Recognition of a DUF4325 domain by a helical minibinder

A surface that mixes nonpolar side chains with charged and hydrogen-bonding groups asks two things of a partner: to cover the former, and to compensate the latter for any water it displaces. The site considered here, on a DUF4325 domain-containing protein from Chloroflexota, is such a surface. All structures and binding effects described are model predictions, and experiments might show otherwise.

Target sequence: MLIDLNNPLPLEDVYAEGVEMLVPETPDISRPAASTAQTAEIREVALSQYGNMLLTRELGVDIRADVATALARGARVKVVLEDIEDITPSVADECFGKLAEALGKEAFEKRVILAGGSRLIQRLIQFVIDNRLSRNE

Starting binder, 76 residues: QENDKFTIAAEILKEKLKSFKKSKDKKEYERLRKILLKIFKSFLELDDDKGKNKGDIKIFQDLFIEIEDLIRKLKQ

Predicted starting complex, target first:
């Protein structure tokens, strides 16, 4: 169970008020759904639902869609990597690289949490994200 | 020492990729993809991620993506 002791709500209200320039795309994925204060602070997306071996770029597209949907419904998304045995750089880029590029570095780092999994899996994903973001400075 | 291993591995893989583009053997592409992935992960584990080898490691990421694109073009 995760308890958000550092952020009792005001930060998400600020983002919900729209200063972030969240997503130029109109589908409100960057603001909480019209739900009330009961909106979950962190929504979970377990990557193991796609398998333990994330080896094809098409999986990255599917995962990105699920994470984006979860972001549209809530403030933050916890991506659970616990049962993932392998992921390719192309899957990581298709999903997380493109998400980070679309949200921007600051919003991605505040709203997307990569949790669990091996150190190698986390480093691979972060390396791919950093490469995508450094192209824009 | 680390840079020497990067350079040797990159040269070998680039030559293999050039040769493979002529043969267009799907099994060879899949074998190279697996090797590239293993090398990429090995260097990620060895690098302390201070940015010292980031550019060299990115070369393997770019090669991996290139070979996946080539595999997709070999629809059979």
């Amino acid at each position: 169970m995760l308890i958000d002791l550092n952020n009792p709500l005001p930060l998400e209200d600020v983002y919900a008020e729209g200063v972030e320039m969240l997503v130029p795309e109109t589908p409100d994925i960057s603001r909480p759904a019209a739900s009330t204060a009961q909106t979950a602070e962190i929504r979970e997306v377990a990557l193991s639902q796609y398998g333990n071996m994330l080896l094809t770029r098409e999986l990255g597209v599917d995962i990105r869609a699920d994470v984006a949907t979860a972001l549209a419904r809530g403030a933050r998304v916890k991506v659970v990597l616990e049962d993932i045995e392998d992921i390719t750089p192309s899957v990581a880029d298709e999903c997380f690289g493109k998400l980070a590029e679309a949200l921007g570095k600051e919003a991605f780092e505040k709203r997307v949490i990569l949790a669990g999994g091996s150190r190698l899996i986390q480093r691979l994903i972060q390396f791919v994200i950093d490469n995508r973001l450094s192209r824009n400075e | 020492q680390e840079n020497d291993k990067f350079t040797i591995a990159a040269e070998i893989l680039k030559e293999k990729l050039k040769s493979f583009k002529k043969s267009k053997d799907k099994k060879e592409y899949e074998r190279l993809r697996k090797i590239l992935l293993k090398i990429f992960k090995s260097f990620l584990e060895l690098d302390d991620d201070k940015g010292k080898n980031k550019g060299d490691i990115k070369i393997f990421q770019d090669l991996f993506i290139e070979i996946e694109d080539l595999i997709r073009k070999l629809k059979q």

The binder approaches mainly through its second and third helices. They meet the target's nonpolar Pro89, Leu120, Leu124 and Phe127, along with its polar Asp86, Thr88, Ser90, Arg123 and Asn131. Each step makes substitutions in the template, the best design so far, and is judged against it.

1. F40W+K58E alters Phe40 in helix 2, which rests against target Pro89, Leu124 and Phe127, and Lys58 in helix 3, which touches target Asn131. The thing to know about this pair is that it is predicted to weaken the interaction greatly. No reliable binding arrangement emerges. The indole may be too large for its place, though the charge reversal could also contribute.

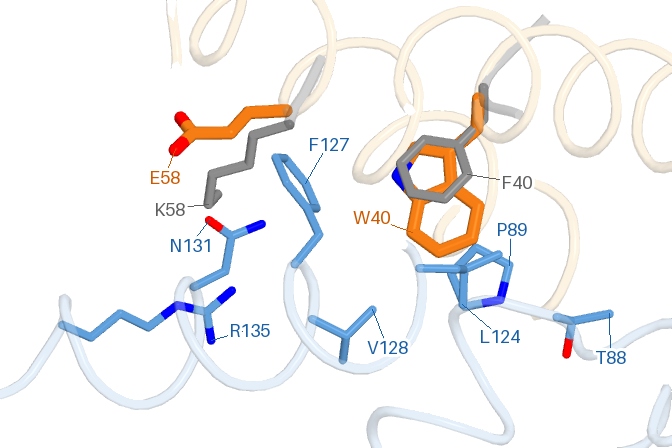
F40W+K58E overlaid on the template's pose near target Pro89, Leu124, Phe127 and Asn131, with old side chains gray, new ones orange and target residues blue. In every panel, a dashed line is a polar contact in that particular model; the text follows the consensus of the predictions, so the two can differ.

2. F64M+E68L changes two helix 3 residues: Phe64 lies against target Thr88 and Pro89, and Glu68 hydrogen-bonds to target Ser90. Where these substitutions are made, predicted affinity falls steeply. The binder cannot be placed with confidence, plausibly because a ring and a hydrogen-bond acceptor disappear together.

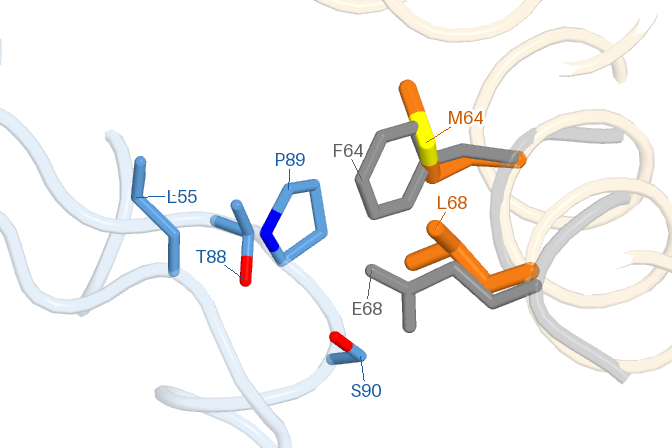
F64M+E68L overlaid on the template's pose beside target Thr88, Pro89 and Ser90.

3. F40K+L44D replaces Phe40 and its helix 2 neighbor Leu44, both in contact with target Leu124 and Phe127. Against the target, this makes for a far worse predicted binder. No dependable complex results, and the likely obstacle is the cost of burying charges against nonpolar side chains.

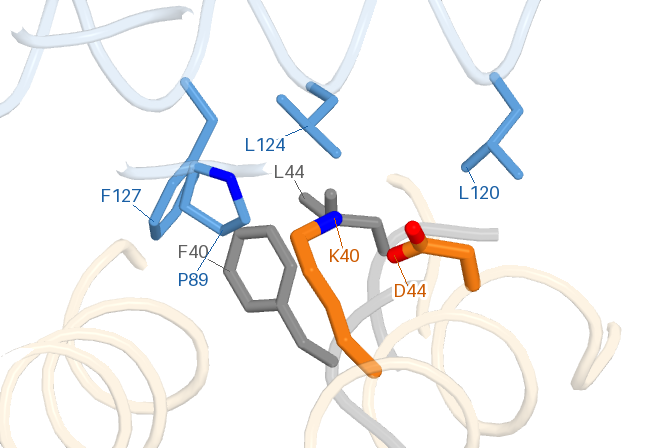
F40K+L44D overlaid on the template's pose by target Pro89, Leu120, Leu124 and Phe127.

4. K41M+R72H exchanges Lys41 in helix 2, which pairs with target Asp86 and touches Leu120, and Arg72 in helix 3, close to the like charge of target Arg57. All told, the variant is predicted to bind more weakly. Its placement is uncertain, but losing the salt bridge may outweigh any relief from repulsion.

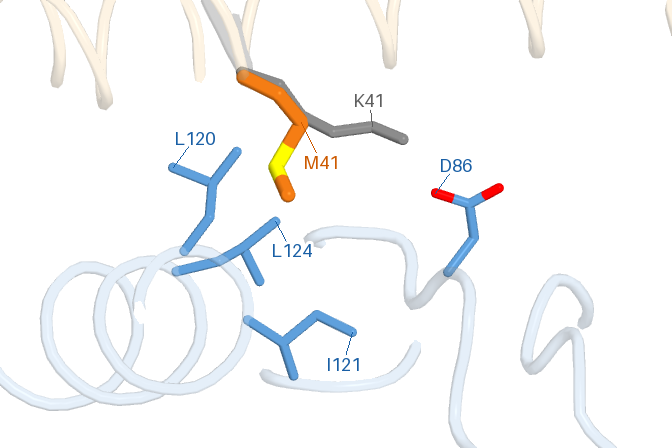
K41M with target Asp86, Leu120, Ile121 and Leu124.

5. R33K+Q61E modifies Arg33 in helix 2, which grazes target Leu55, and Gln61 in helix 3, hydrogen-bonded to target Asn131. Predicted affinity for the target: much worsened. New contacts cannot be assigned. One possibility is that a carboxylate at position 61 tolerates burial less well than the neutral amide.

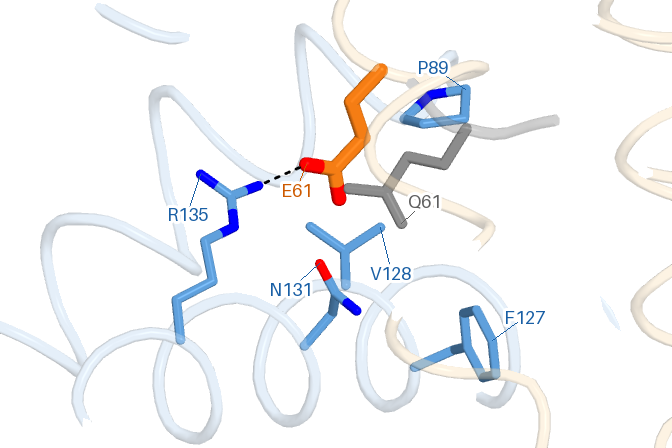
Q61E with target Pro89, Phe127, Val128 and Asn131.

6. F64L+E68Y replaces the binder's ring over target Thr88 and Pro89 and its hydrogen-bond partner for target Ser90. The pair is expected to weaken the interaction severely. No trustworthy geometry is found. Leucine may cover proline less well than a flat ring does, and tyrosine may be too bulky at position 68.

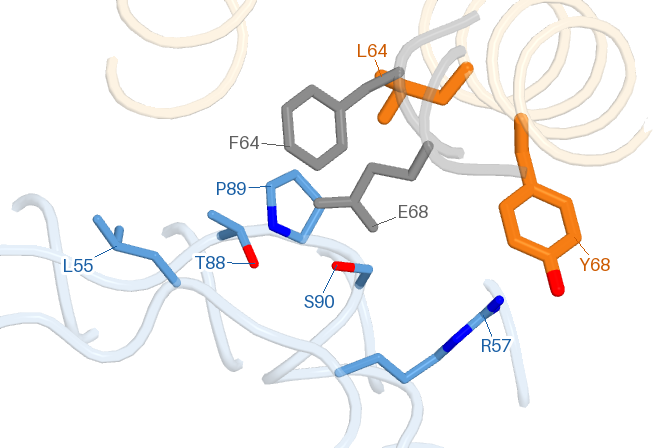
F64L+E68Y overlaid on the template's pose near target Arg57, Thr88, Pro89 and Ser90.

7. L37K+K58L alters Leu37 in helix 2, seated against target Thr88 and Pro89, and Lys58, beside target Asn131. With these substitutions, computed affinity drops sharply. The complex is poorly defined. A charge in Leu37's largely nonpolar contact is a reasonable suspect, although neither change is tested alone.

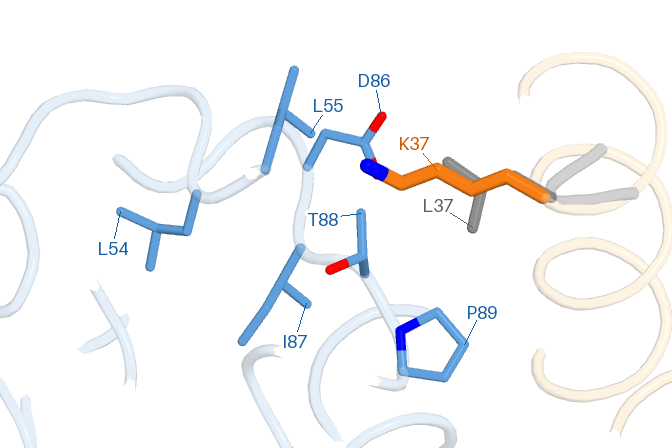
L37K overlaid on the template's pose near target Leu55, Asp86, Thr88 and Pro89.

8. I65Q+E68D changes Ile65 in helix 3, which has no steady target contact, and shortens Glu68, the partner of target Ser90. This makes for a worse predicted binder. In a shifted pose, Gln65 hydrogen-bonds to target Arg57 and Arg72 pairs with target Glu58, but Asp68 lies near that same negative charge. The binder also loses contacts from Leu37, Asp47 and Lys54 to target Pro89, Arg123 and Phe127, respectively. Repulsion and these losses probably outweigh the gains.

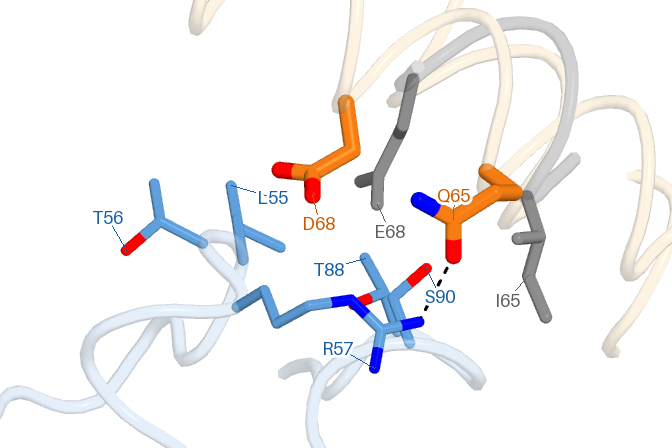
I65Q+E68D with target Leu55, Arg57, Thr88 and Ser90.

9. F40M+K41I replaces the binder's ring among target Pro89, Leu124 and Phe127 and its lysine paired with target Asp86. Overall, the variant is modelled as binding far more weakly. It has no well-defined placement. Isoleucine cannot form the salt bridge, and flexible methionine may fill the ring's space poorly.

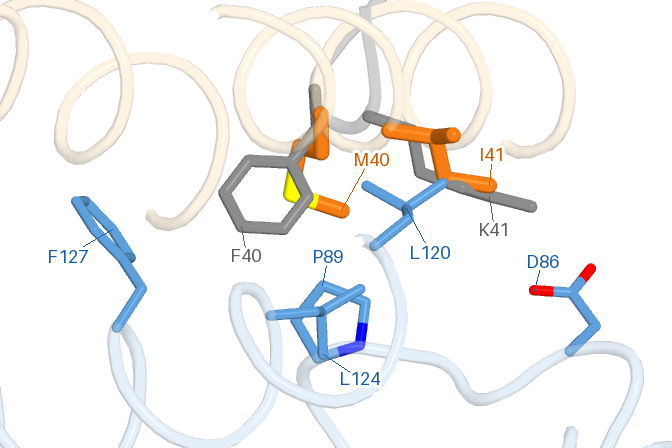
F40M+K41I overlaid on the template's pose by target Asp86, Pro89, Leu124 and Phe127.

10. L44F+F64W+R72F alters Leu44, against target Leu124 and Phe127; Phe64, against target Thr88 and Pro89; and Arg72, near target Arg57. Expected affinity: greatly worsened. No credible arrangement is obtained. Crowding at position 44 or 64 is plausible, but the effects cannot be separated.

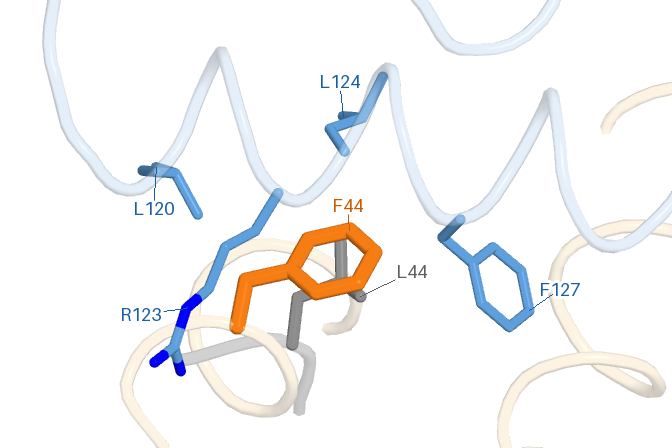
L44F with target Leu120, Arg123, Leu124 and Phe127.

11. D47Q+E68N puts amides in place of loop residue Asp47, which has a backbone hydrogen bond to target Arg123, and Glu68, bonded to target Ser90. The main point is that this greatly weakens the predicted interaction. The contacts are unresolved. Removing acids near target Arg123 and Arg57 may reduce electrostatic attraction.

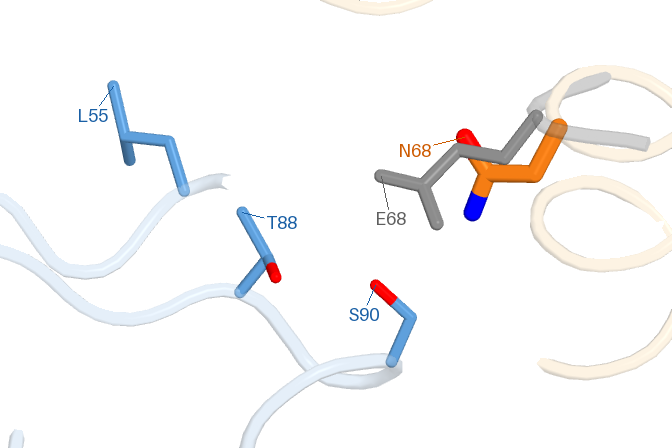
E68N overlaid on the template's pose beside target Leu55, Thr88 and Ser90.

12. R33Y+E68K replaces Arg33, in glancing contact with target Leu55, and reverses the charge facing target Ser90. Where this pair is introduced, modelled affinity falls a long way. The binder's position is indeterminate, though Lys68 might be repelled by nearby target Arg57.

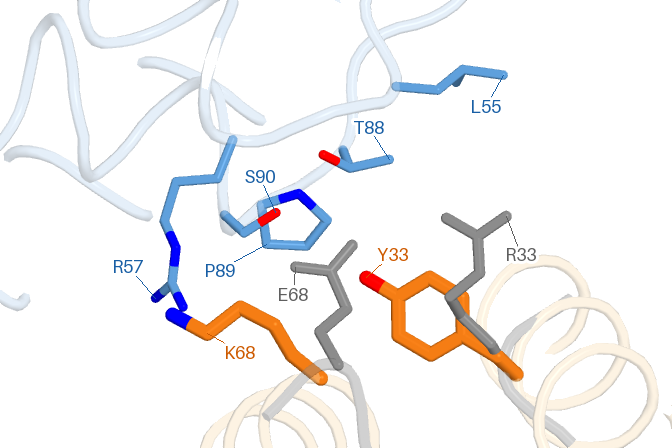
R33Y+E68K overlaid on the template's pose near target Leu55, Arg57 and Ser90.

13. E45D+D47T shortens Glu45 in helix 2, which leans on target Leu120, and replaces Asp47, with its backbone bond to target Arg123. The result is a far worse binder by prediction. Without a reliable complex, contacts offer no explanation; altered backbone preferences where helix meets loop are one possibility.

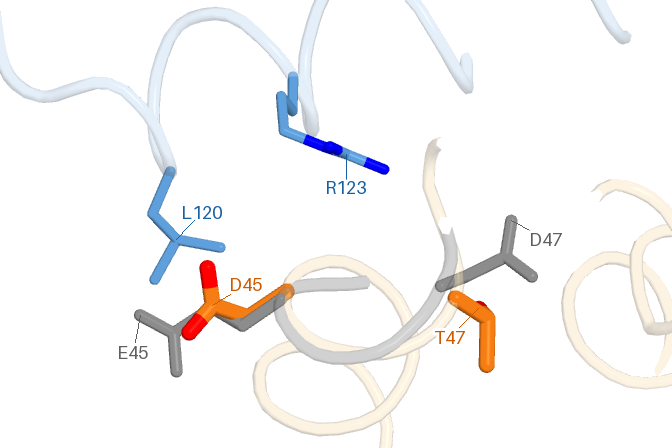
E45D+D47T overlaid on the template's pose by target Leu120 and Arg123.

14. K58V+F64Y changes Lys58, touching target Asn131, and Phe64, over target Thr88 and Pro89. All told, the variant is predicted to bind more strongly, and it replaces the starting design as the template. Val58 touches target Phe127 as well as Asn131, Tyr64 keeps the old ring's contacts, and binder Asp62 gains a salt bridge to target Arg135. Added nonpolar contact and the new ion pair may account for the gain, which belongs to the substitutions jointly.

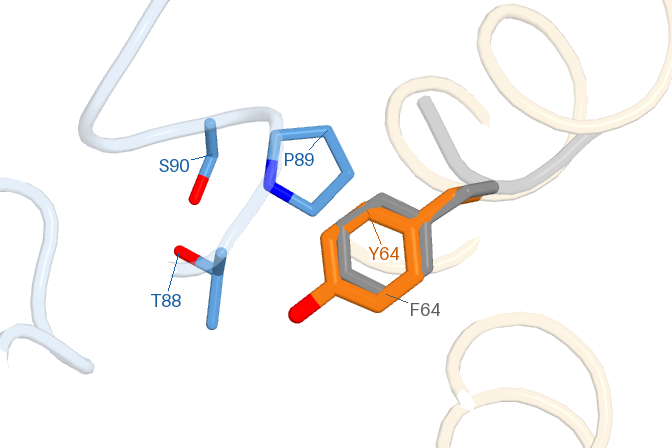
F64Y beside target Thr88, Pro89 and Ser90, with the earlier binder overlaid on the new pose.

15. D49Y+Y64R replaces loop residue Asp49, which in this template pairs with target Arg123, and Tyr64, against target Thr88 and Pro89. Computed affinity: much worsened. No convincing complex appears, perhaps because a salt bridge and the aromatic cover for proline are both removed.

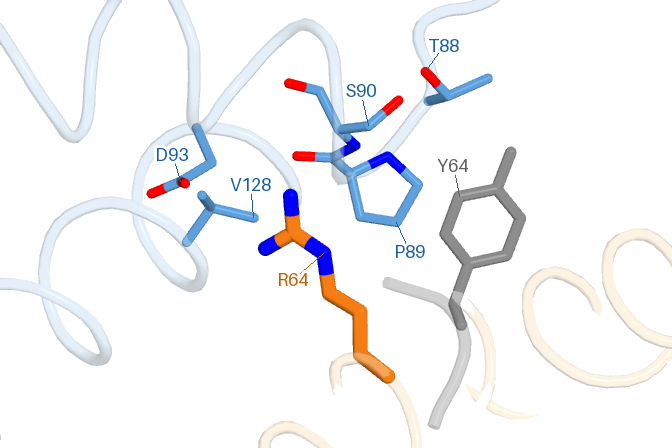
Y64R overlaid on the template's pose near target Thr88, Pro89, Ser90 and Asp93.

16. I57M+Q61F+R72E alters helix 3 at Ile57, touching target Phe127; Gln61, now against target Phe127, Val128 and Asn131; and Arg72, near target Arg57. The thing to know is that this strengthens the predicted interaction, and the variant becomes the template. Met57 keeps the Phe127 contact, Phe61 spans target Pro89, Asp93, Phe127 and Val128, and Glu72 has no steady partner. As the pose shifts, binder Leu46 takes over Asp47's backbone bond to target Arg123 and Ile65 reaches target Ser90, while binder Leu44 and Lys54 leave Phe127. A ring bridging two parts of the site and relief of charge repulsion may both help.

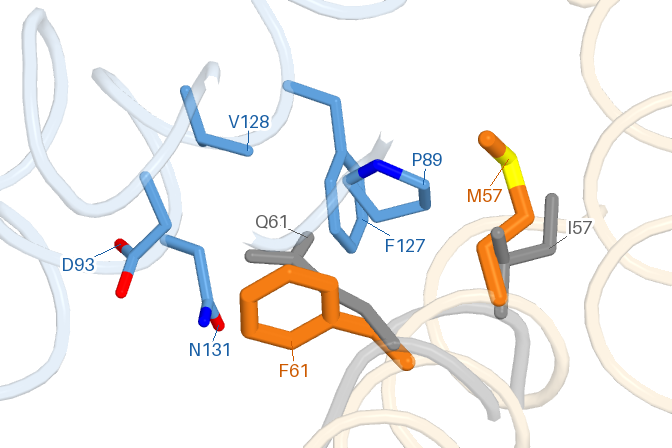
I57M+Q61F among target Pro89, Asp93, Phe127 and Val128, with the earlier binder overlaid on the new pose.

17. Y29A+E68D trims Tyr29 in helix 2, which lacks steady target contact, and Glu68, now engaging both Arg57 and Ser90 of the target. Against the target, this makes for a better predicted binder, which is carried forward as the template. The pose shifts, Asp68 keeps the salt bridge and hydrogen bond, and Ala29 has no steady partner, so the contacts do not explain the gain. E68D also features in the setback of step 8, suggesting that its surroundings or its companion substitution matter.

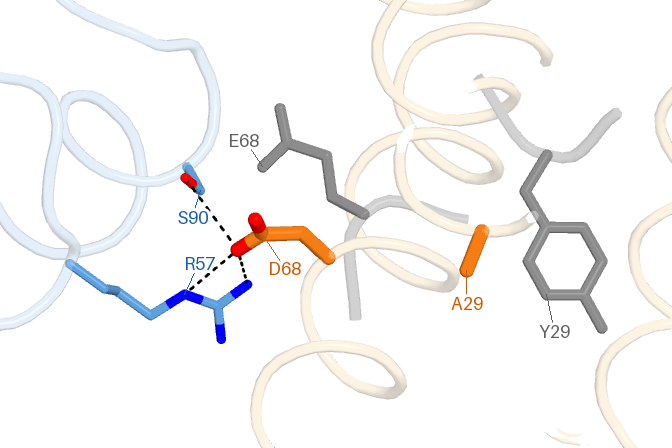
Y29A+E68D with target Arg57 and Ser90.

18. E11K+D47Y+D48F changes Glu11 in helix 1 and Asp48 in the loop, neither in steady target contact, and Asp47, which now only brushes target Arg123. Where these are made, predicted affinity declines. Tyr47 reaches target Phe127, and Phe48 meets target Arg123, Gln126 and Phe127. The pose shifts, however, and despite other gains Leu44 loses its backbone bond to target Arg123 and Val58 leaves target Phe127. The new rings may draw the binder out of a better fit.

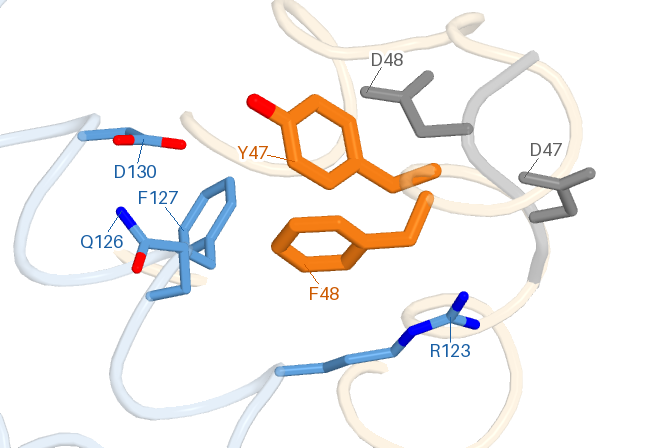
D47Y+D48F near target Arg123, Gln126 and Phe127, with the earlier binder overlaid on the new pose.

19. F6H+D47E+Y64L replaces Phe6 in helix 1, without steady target contact; Asp47, at the fringe of target Arg123; and Tyr64, against target Pro89 and Ser90. All told, the variant is expected to bind more weakly. Glu47 forms salt bridges with target Arg119 and Arg123, and His6 remains unengaged. In the shifted pose Leu64 retains only Pro89, and Asp68 loses its bridge to target Arg57. As in step 6, leucine may be a poor stand-in for the ring.

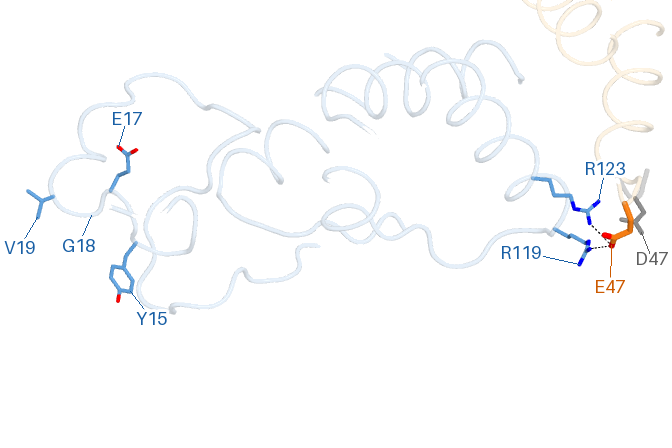
D47E with target Glu17, Arg119 and Arg123.

The best design overall comes from step 17. It carries Y29A+I57M+K58V+Q61F+F64Y+E68D+R72E and is predicted to bind far better than the starting design, with a confidently modelled interface.

Final sequence: QENDKFTIAAEILKEKLKSFKKSKDKKEAERLRKILLKIFKSFLELDDDKGKNKGDMVIFFDLYIEIDDLIEKLKQ

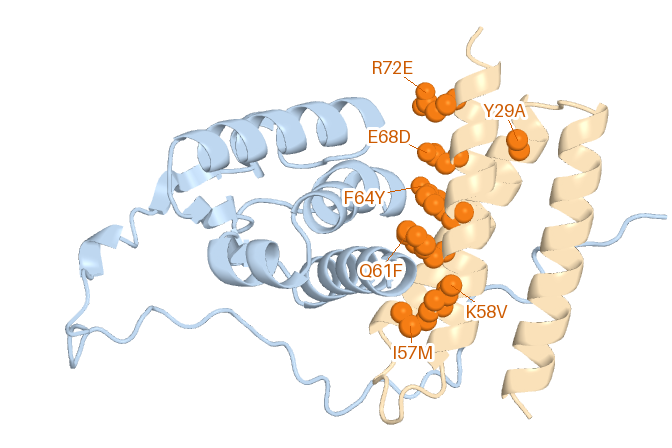
The whole final complex, with the target pale blue, the binder pale orange and side chains that differ from the start as orange spheres.

The predictions favor nonpolar cover over target Pro89, Leu124, Phe127 and Val128. Binder helix 2 supplies Leu37, Phe40 and Leu44, while helix 3 supplies Met57, Val58 and the rings of Phe61 and Tyr64. Around this core, they favor matched polar groups: Lys41 for target Asp86, acids at 68 and 69 for target Arg57, a hydrogen bond from position 68 to target Ser90, and backbone bonds from Leu44 and Leu46 to target Arg123.

Because every step combines substitutions, advice on single positions remains an inference. The predictions disfavor charges at binder positions 37, 40, 44, 61 and 64, replacement of Phe40, loss of the charge at 41 or 68, and departures from phenylalanine or tyrosine at 64. They also argue against extra loop contacts that come at the expense of those made by the helices.